The target was uridine kinase from Legionellaceae.

Target sequence: MTILAVCGPIGSDFKGLSERCYSLLKQETTVLIDSSSFDSMELLLAAVENAQRDVIVFGPDIFLEEKLRAKFDIKVFVEMDSDLCLSNYLKTFKSCAENLEQHLNDYFSLIQPLNEKIRFSAKFANLRRPQASSNDKLIDLLVDEKSKTLNKYQISLPRDMFWKPASQQQPTDSNKMVDSVECSKSEFNWDQ

Starting minibinder sequence: MSEEERDEIFLELIREIMKAPEKLGREYKEAIKQGLAEEGKREFKRKAQGYYEEFKKYFTEEKGMSEEDFDRIWNLMKKAFLKFFNREFQ

Predicted starting complex, target first:
């Protein structure tokens, strides 16, 4: 039994990646678990432990608690910058121009702070998918039977395997949150 | 223009504005570390004004956004960021 966990910030494509992997596997031998379907970490943990099949579990907050993430054999983090996460959030409404102020307030009060914690949890992942990368090579790796040995050796894939310009790479896990916070206080006080 | 086209232009602007605070914040943080806080503040204001002028010209002249809509979104993004920033540093 192999447990594949797919995580990323709210607004990223962690669900789509998980569903694509699931579609390429024998569904008789693999179960797909949406972490949002469970009211508690304990219920999610029980579902993962009792699956008796290979598991693909996904969710934005599944790497936050050690008790849960310790059960995962392969941990994938889907990287996505905060601007695109915000854009994807706004696209879930019929017209983002309607109630734009409310949507922005909701995002920055609830979603953005949680996403910074989620991005910090990327340090627990075995594999990271850069924002600019195609999913195809990663999906092939994850569904290949040889991917099970990747977890045993805890091999980090080279970042240049998913080629990217340096300017598109996340600078560091902590810089995005800190820079955003300090920038907002300093730069947007022109009116005050 | 259609509502969908308007929404895509608004989303494009919001993404560009979101990127600017991240870059300028790193530069300001570095200036504070070097003991150059007043110089860093002046440079931040200069660069932010440059982004405002550049984005306003592009989105109003090339993308057809009204100046009123541009300034509304610009000020909403500033307000939203300031609210988040104050929570994290208080």
């Amino acid at each position: 039994m192999t447990i594949l966990a797919v995580c990323g910030p709210i607004g990223s494509d962690f669900k789509g990646l998980s569903e694509r992997c699931y579609s390429l596997l024998k569904q008789e031998t693999t179960v797909l678990i949406d972490s949002s379907s469970f009211d508690s970490m304990e219920l999610l943990l029980a579902a993962v432990e009792n699956a008796q099949r290979d598991v693909i579990v996904f969710g934005p907050d599944i790497f936050l608690e050690e008790k849960l993430r310790a059960k995962f054999d392969i941990k994938v983090f889907v990287e996505m910058d905060s601007d695109l996460c915000l854009s994807n959030y706004l696209k879930t409404f019929k017209s983002c121009a309607e109630n734009l102020e409310q949507h922005l307030n909701d995002y920055f009060s609830l979603i953005q702070p949680l996403n910074e914690k989620i991005r910090f949890s990327a340090k627990f992942a075995n594999l990271r998918r850069p924002q600019a990368s195609s999913n195809d090579k990663l999906i092939d790796l994850l569904v290949d039977e040889k991917s099970k040995t990747l977890n045993k050796y805890q091999i980090s894939l080279p970042r240049d395997m998913f080629w990217k310009p340096a300017s598109q790479q996340q600078p560091t896990d902590s810089n995005k949150m800190v820079d955003s916070v300090e920038c907002s206080k300093s730069e947007f006080n022109w009116d005050q | 223009m259609s509502e969908e086209e308007r929404d895509e232009i608004f989303l494009e602007l919001i993404r560009e504005i979101m990127k600017a605070p991240e870059k300028l914040g790193r530069e300001y943080k570095e200036a504070i570390k070097q003991g150059l806080a007043e110089e860093g503040k002046r440079e931040f204001k200069r660069k932010a004004q440059g982004y405002y002028e550049e984005f306003k010209k592009y989105f109003t002249e090339e993308k057809g956004m009204s100046e009123e809509d541009f300034d509304r979104i610009w000020n909403l993004m500033k307000k939203a960021f300031l609210k988040f920033f104050n929570r994290e540093f208080q």

All structures and binding outcomes here are computed predictions, with no measurements behind them.

The first candidate combined p.Ile14Tyr, p.Lys45Gly and p.Lys78Asp, and was a far poorer predicted binder than the starting design, which remained the incumbent. Originally, binder Ile14 nestled against target Leu86, Leu90 and Leu100, both lysines lay against target Trp190, and binder Lys78 formed a salt bridge with target Asp191. No reliable complex emerged for the variant. Tyrosine may have crowded the leucines, glycine may have loosened its helix, and aspartate may have repelled Asp191, but these effects could not be separated.

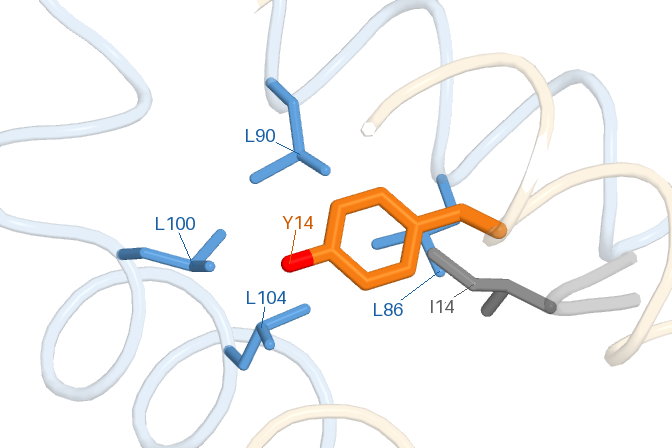
The p.Ile14Tyr site, with the old side chain in gray, the new one in orange, and target Leu86, Leu90, Leu100 and Leu104 in blue. These views use one predicted model apiece and draw its polar contacts as dashes; the discussion ignores those that don't recur across predictions.

With p.Asp7Tyr, p.Arg15Asn and p.Phe81Gln, predicted binding was essentially unchanged, and the incumbent stayed. In the binder's first helix, Asp7 had touched target Cys96; tyrosine spread across target Ser95, Cys96 and Ala97 and hydrogen-bonded to the backbone of Leu90. Binder Asn15 gave up arginine's salt bridge to target Asp83, while position 81 had no lasting contact either way. Gains and losses may have cancelled as the binder shifted.

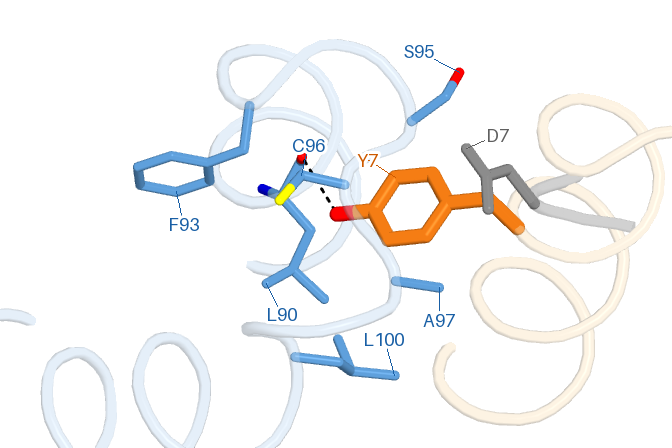
The p.Asp7Tyr site beside target Leu90, Ser95, Cys96 and Ala97, with the old binder overlaid on the new pose.

The pair p.Phe10Arg and p.Phe84Tyr made the modelled interaction much stronger, and this candidate became the incumbent. Binder Arg10 rested on target Ala97, as phenylalanine had. In the binder's third helix, Tyr84 kept the contacts with target Phe108 and Gln112 and added Pro113. Both substitutions added polarity while retaining a surface for packing, which may suit partly exposed positions. Still, such modest contact changes did not explain so large a gain, and neither substitution was tested alone.

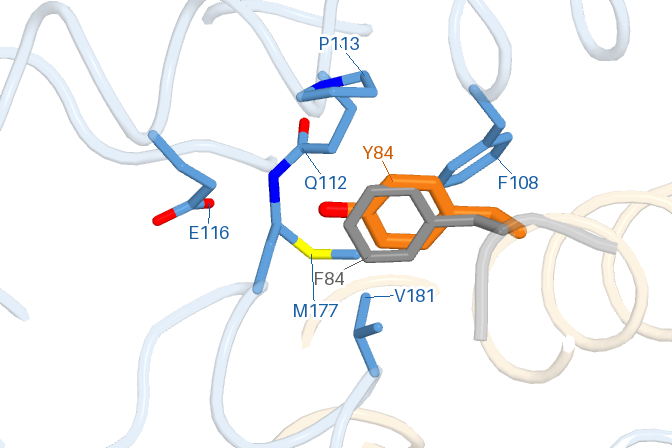
The p.Phe84Tyr site with nearby target residues, including Phe108, Gln112 and Pro113.

Next, p.Ile32Tyr and p.Phe44Leu were predicted to be tolerated, without displacing the incumbent. Binder Ile32 had touched target Lys185, and Phe44, in the binder's second helix, had lain against target Phe188 and Trp190. Neither replacement held a contact. The binder moved and its Met18 reached target Leu86, so either the lost packing mattered little or the new placement compensated.

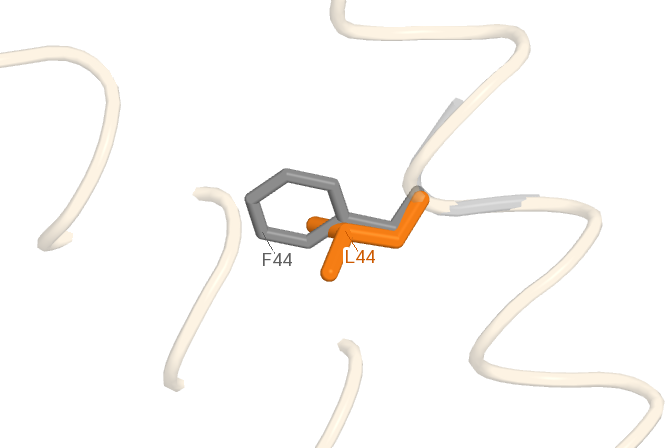
The p.Phe44Leu site, with the old binder overlaid on the new pose and no target residue near enough to show.

A candidate carrying p.Lys19Arg and p.Glu22Gln was computed to be neutral and was set aside. Binder Arg19 added a salt bridge to lysine's simple contact with target Asp83. Binder Glu22 had hydrogen-bonded to target Ser82 and touched Met177, whereas glutamine met target Val181. In the shifted complex, binder Lys78 lost its salt bridge to target Asp191, perhaps offsetting the new charge pair.

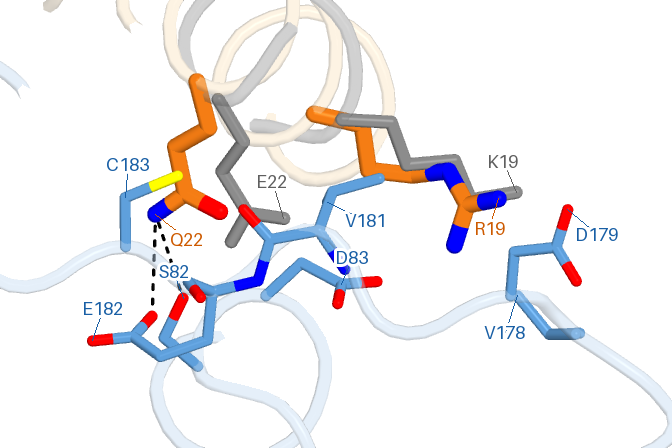
The p.Glu22Gln and p.Lys19Arg sites near target Ser82, Asp83 and Val181, with the old binder overlaid on the new pose.

Combining p.Phe44Val with p.Trp74Tyr left the modelled interaction about as strong as before, and neither was kept. The short valine lost phenylalanine's contacts with target Phe188 and Trp190. At binder position 74, tyrosine exchanged tryptophan's packing against target Trp190 for contact with Phe188 and a hydrogen bond to Asp191. A ring bearing a hydroxyl plausibly suited this aromatic and acidic stretch well enough to balance the loss.

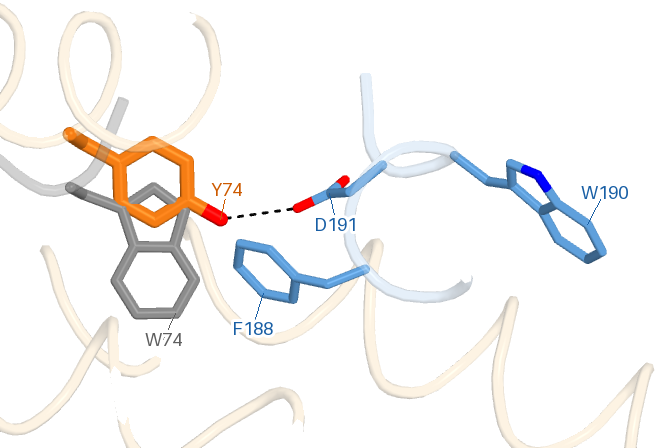
The p.Trp74Tyr site with target Phe188, Trp190 and Asp191.

Together, p.Asp7Asn, p.Phe85Leu and p.Gln90Asn were predicted to diminish binding, so the incumbent stood. Binder Asn7 still touched target Cys96 but lacked aspartate's hydrogen bond to its backbone. Binder Phe85 had rested on target Glu182 and Cys183, while leucine only grazed Met177 and Phe188. Binder position 90 had no stable partner in either form. The missing hydrogen bond, the reduced packing or both could have been responsible.

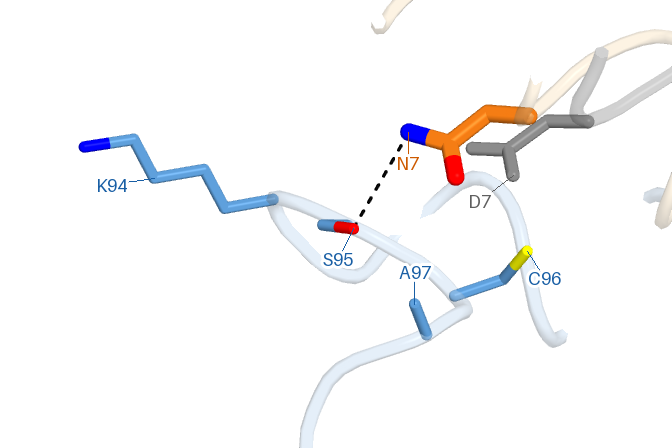
The p.Asp7Asn site beside target Lys94, Ser95, Cys96 and Ala97.

The substitutions p.Met18Thr, p.Pro21His and p.Phe44Met were predicted to boost binding, and all three entered the incumbent. Binder Met18 had touched target Ser82, Asp83 and Phe108; threonine retained only Asp83. Binder His21, like proline, merely brushed target Trp190, and binder Met44 preserved the packing against target Phe188 and Trp190. As the pose adjusted, binder Phe81 reached Trp190 while some other aromatic contacts disappeared. Proline disrupts helical hydrogen bonding, so its removal may have steadied the first helix, although no candidate isolated that effect.

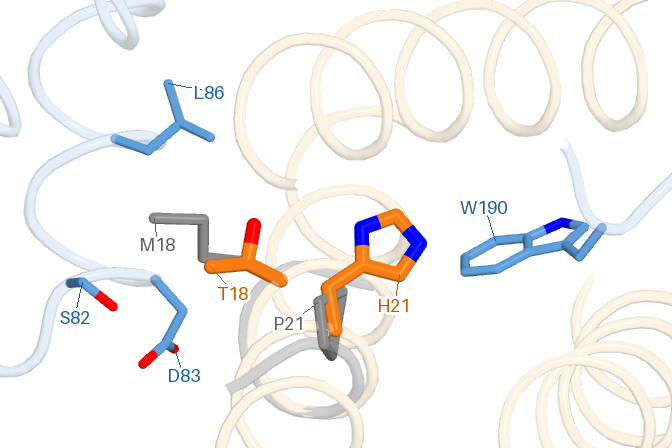
The p.Met18Thr and p.Pro21His sites with target Ser82, Asp83, Leu86 and Trp190, the old binder overlaid on the new pose.

Introducing p.Leu11Thr, p.Met77Arg and p.Phe89Met was computed to be highly unfavorable, and the candidate was dropped. Binder Leu11 had fitted against target Leu90, Lys91 and Cys96, and binder Met77 against target Leu104; binder Phe89 had no persistent contact. The variant could not be placed with confidence. A smaller polar residue and a charged one were probably poor partners for the target's leucine-rich surface.

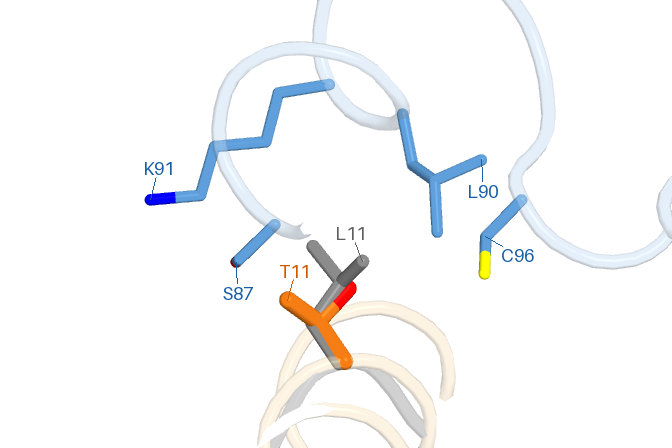
The p.Leu11Thr site near target Ser87, Leu90, Lys91 and Cys96, with the variant overlaid on the earlier pose.

With p.Asp7Gly and p.Leu24Lys, the modelled interaction became much weaker, leaving the incumbent in place. Binder Asp7 had hydrogen-bonded to the backbone of target Cys96, and binder Leu24 had leaned on target Trp190. Neither new residue engaged the target, and the binder adopted a different pose. Glycine's flexibility and lysine's charge may have released the first helix at well-separated points.

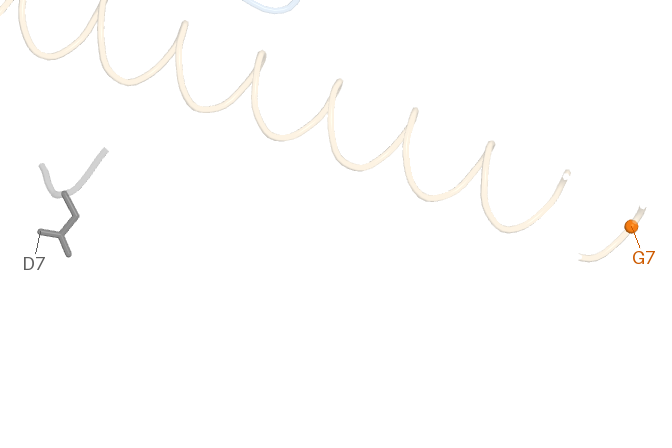
The p.Asp7Gly site, with the old binder overlaid on the new pose and no target residue within drawing range.

The set p.Arg72Asn, p.Phe85Leu and p.Glu88Gln gave a comparable predicted binder and was not adopted. Binder Asn72 lost arginine's hydrogen bond to the backbone of target Ala97, binder Leu85 maintained contact with target Phe188, and binder position 88 stayed peripheral. A shift let binder Arg87 hydrogen-bond to the backbone of target Phe108, possibly making up for the lost bond.

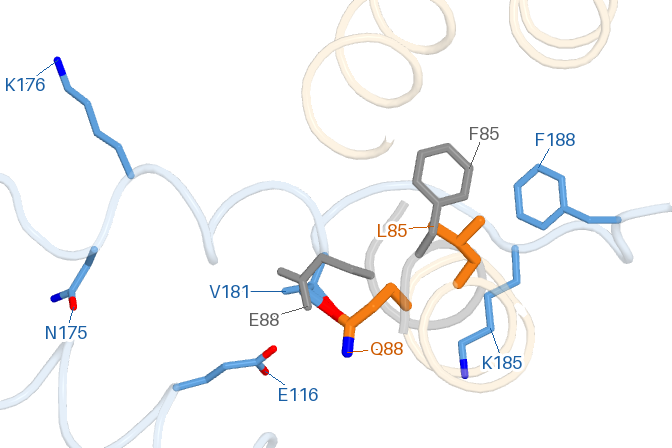
The p.Glu88Gln and p.Phe85Leu sites among target residues including Val181, Lys185 and Phe188.

The substitutions p.Lys41Arg and p.Phe85Val were predicted to be tolerated, and the incumbent was retained. Both binder positions touched target Phe188 before and after. Arginine preserved lysine's long, positively charged character, and valine remained hydrophobic, suggesting that position 85 did not need an aromatic ring here.

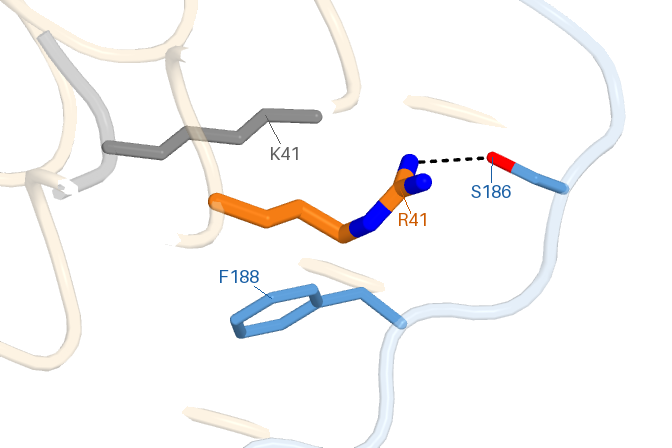
The p.Lys41Arg site with target Ser186 and Phe188.

Pairing p.Ile14Leu with p.Lys41Met made little difference to predicted binding, so neither was carried forward. In a shifted pose, binder residue 14 moved from target Leu86, Leu90 and Leu100 to Leu104. Leucine apparently fitted this hydrophobic patch, where the bulkier tyrosine may not have. Binder Met41 still met target Phe188, implying that this contact relied more on a long side chain than on charge.

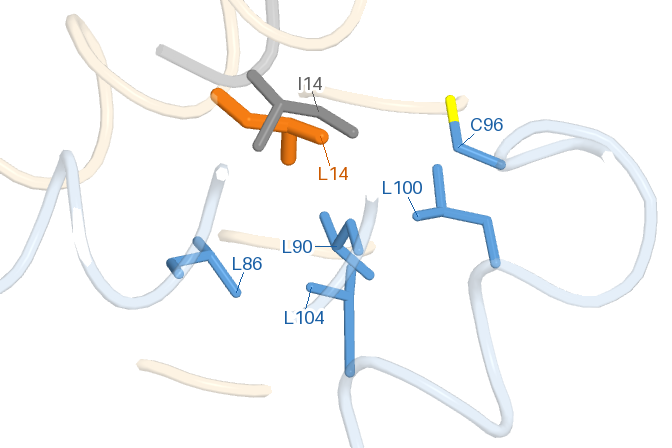
The p.Ile14Leu site with target Leu86, Leu90, Leu100 and Leu104.

The candidate bearing p.Lys19Ala, p.Asn75Ile and p.Met77Leu was a poorer predicted binder and was discarded. Binder Ala19 still touched target Asp83 but offered no complementary charge, and binder position 75 remained unengaged. Binder Leu77 kept target Leu104 and added Phe108. The pose shifted, and binder Arg72 lost its hydrogen bond, a loss tolerated earlier. With other contacts gained, the packing did not readily explain the decline; weaker attraction to Asp83 was one possibility.

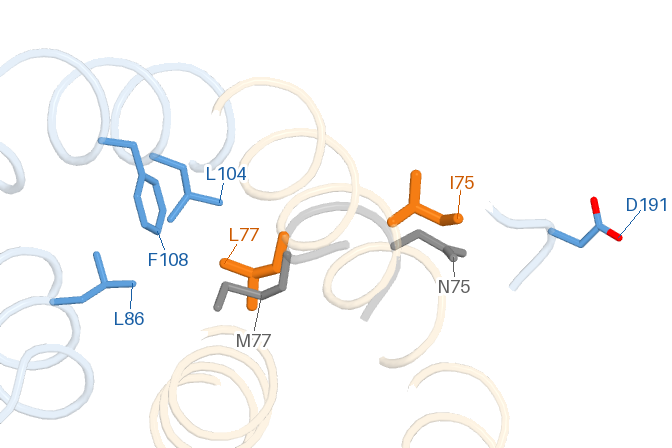
The p.Met77Leu and p.Asn75Ile sites with target Leu86, Leu104, Phe108 and Asp191.

In combination, p.Asp7Glu, p.Arg15Phe and p.Phe85Leu were predicted to be severely damaging, and the incumbent held. No dependable pose was obtained. The longer glutamate may have spoiled binder Asp7's bond to the backbone of target Cys96. Binder Arg15 had touched target Asp83, Leu84 and Ser87, with a salt bridge to Asp83. Since polar asparagine had been tolerated there, a bulky nonpolar ring may have mattered beyond the loss of charge. Binder Leu85, already accommodated against target Phe188, was a less likely cause.

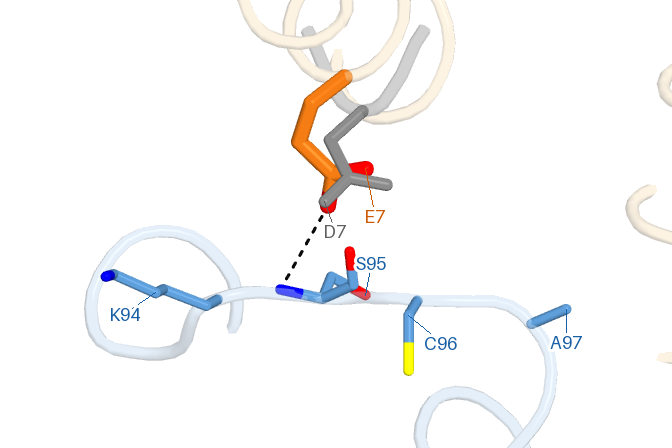
The p.Asp7Glu site beside target Lys94, Ser95, Cys96 and Ala97.

With p.Phe81Leu, p.Lys83Asn and p.Tyr84Asn, computed binding stayed level and the incumbent was unchanged. Binder residue 81 moved from target Trp190 to Phe108, which binder Asn84 also reached, whereas Tyr84 had only skimmed target Glu116. Binder position 83 remained in glancing contact with target Asn105. The repositioned binder brought its Ile17 onto target Trp190, perhaps standing in for the lost ring.

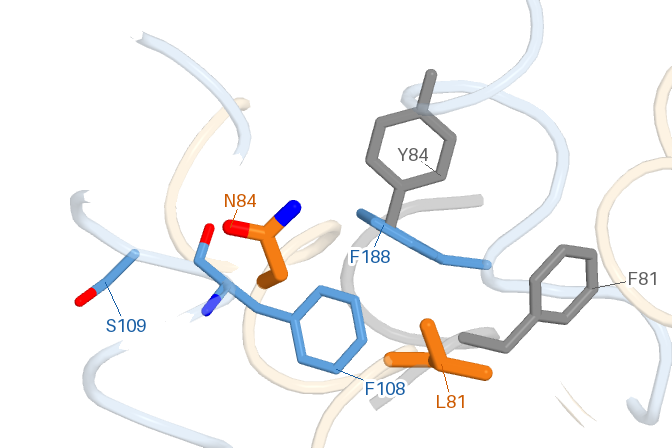
The p.Tyr84Asn and p.Phe81Leu sites near target Phe108, Ser109 and Phe188, with the old binder overlaid on the new pose.

The best design overall carried p.Phe10Arg, p.Met18Thr, p.Pro21His, p.Phe44Met and p.Phe84Tyr. It was a far better predicted binder than the start, with a confidently modelled interface.

Final sequence: MSEEERDEIRLELIREITKAHEKLGREYKEAIKQGLAEEGKREMKRKAQGYYEEFKKYFTEEKGMSEEDFDRIWNLMKKAFLKYFNREFQ

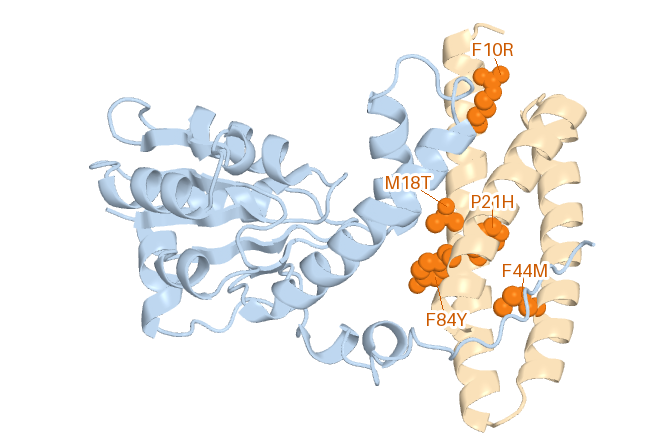
The whole final complex, with the target in pale blue, the binder in pale orange, and side chains that differ from the start as orange spheres.

The predictions favored a binder that covered two hydrophobic regions of the target. The helical patch of target Leu86, Leu90, Leu100 and Leu104 was met by nonpolar side chains of moderate size: binder Leu11, Ile14, Leu76 and Met77. Target Phe188 and Trp190 were met by binder Leu24, Met44, Ala48, Phe81, Leu82 and Phe85, along with the long chains of Lys41, Lys45 and Lys78. Binder positions 41, 44 and 85 each accommodated several side chains.

Around these regions, the predictions favored a residue at binder position 7 able to hydrogen-bond to the target backbone, and positive charges facing target acids: binder Arg15 and Lys19 near Asp83, Lys78 near Asp191, and Lys79 near Glu101. The predicted gains came with binder Arg10 and Tyr84 as one group, and Thr18, His21 and Met44 as another. Because substitutions always came together, the choices to avoid remained inferences: polar or charged residues at binder positions 11, 24 and 77, bulky rings at 14 and 15, an acid at 78, glycine at 45, and glycine, asparagine or glutamate at 7.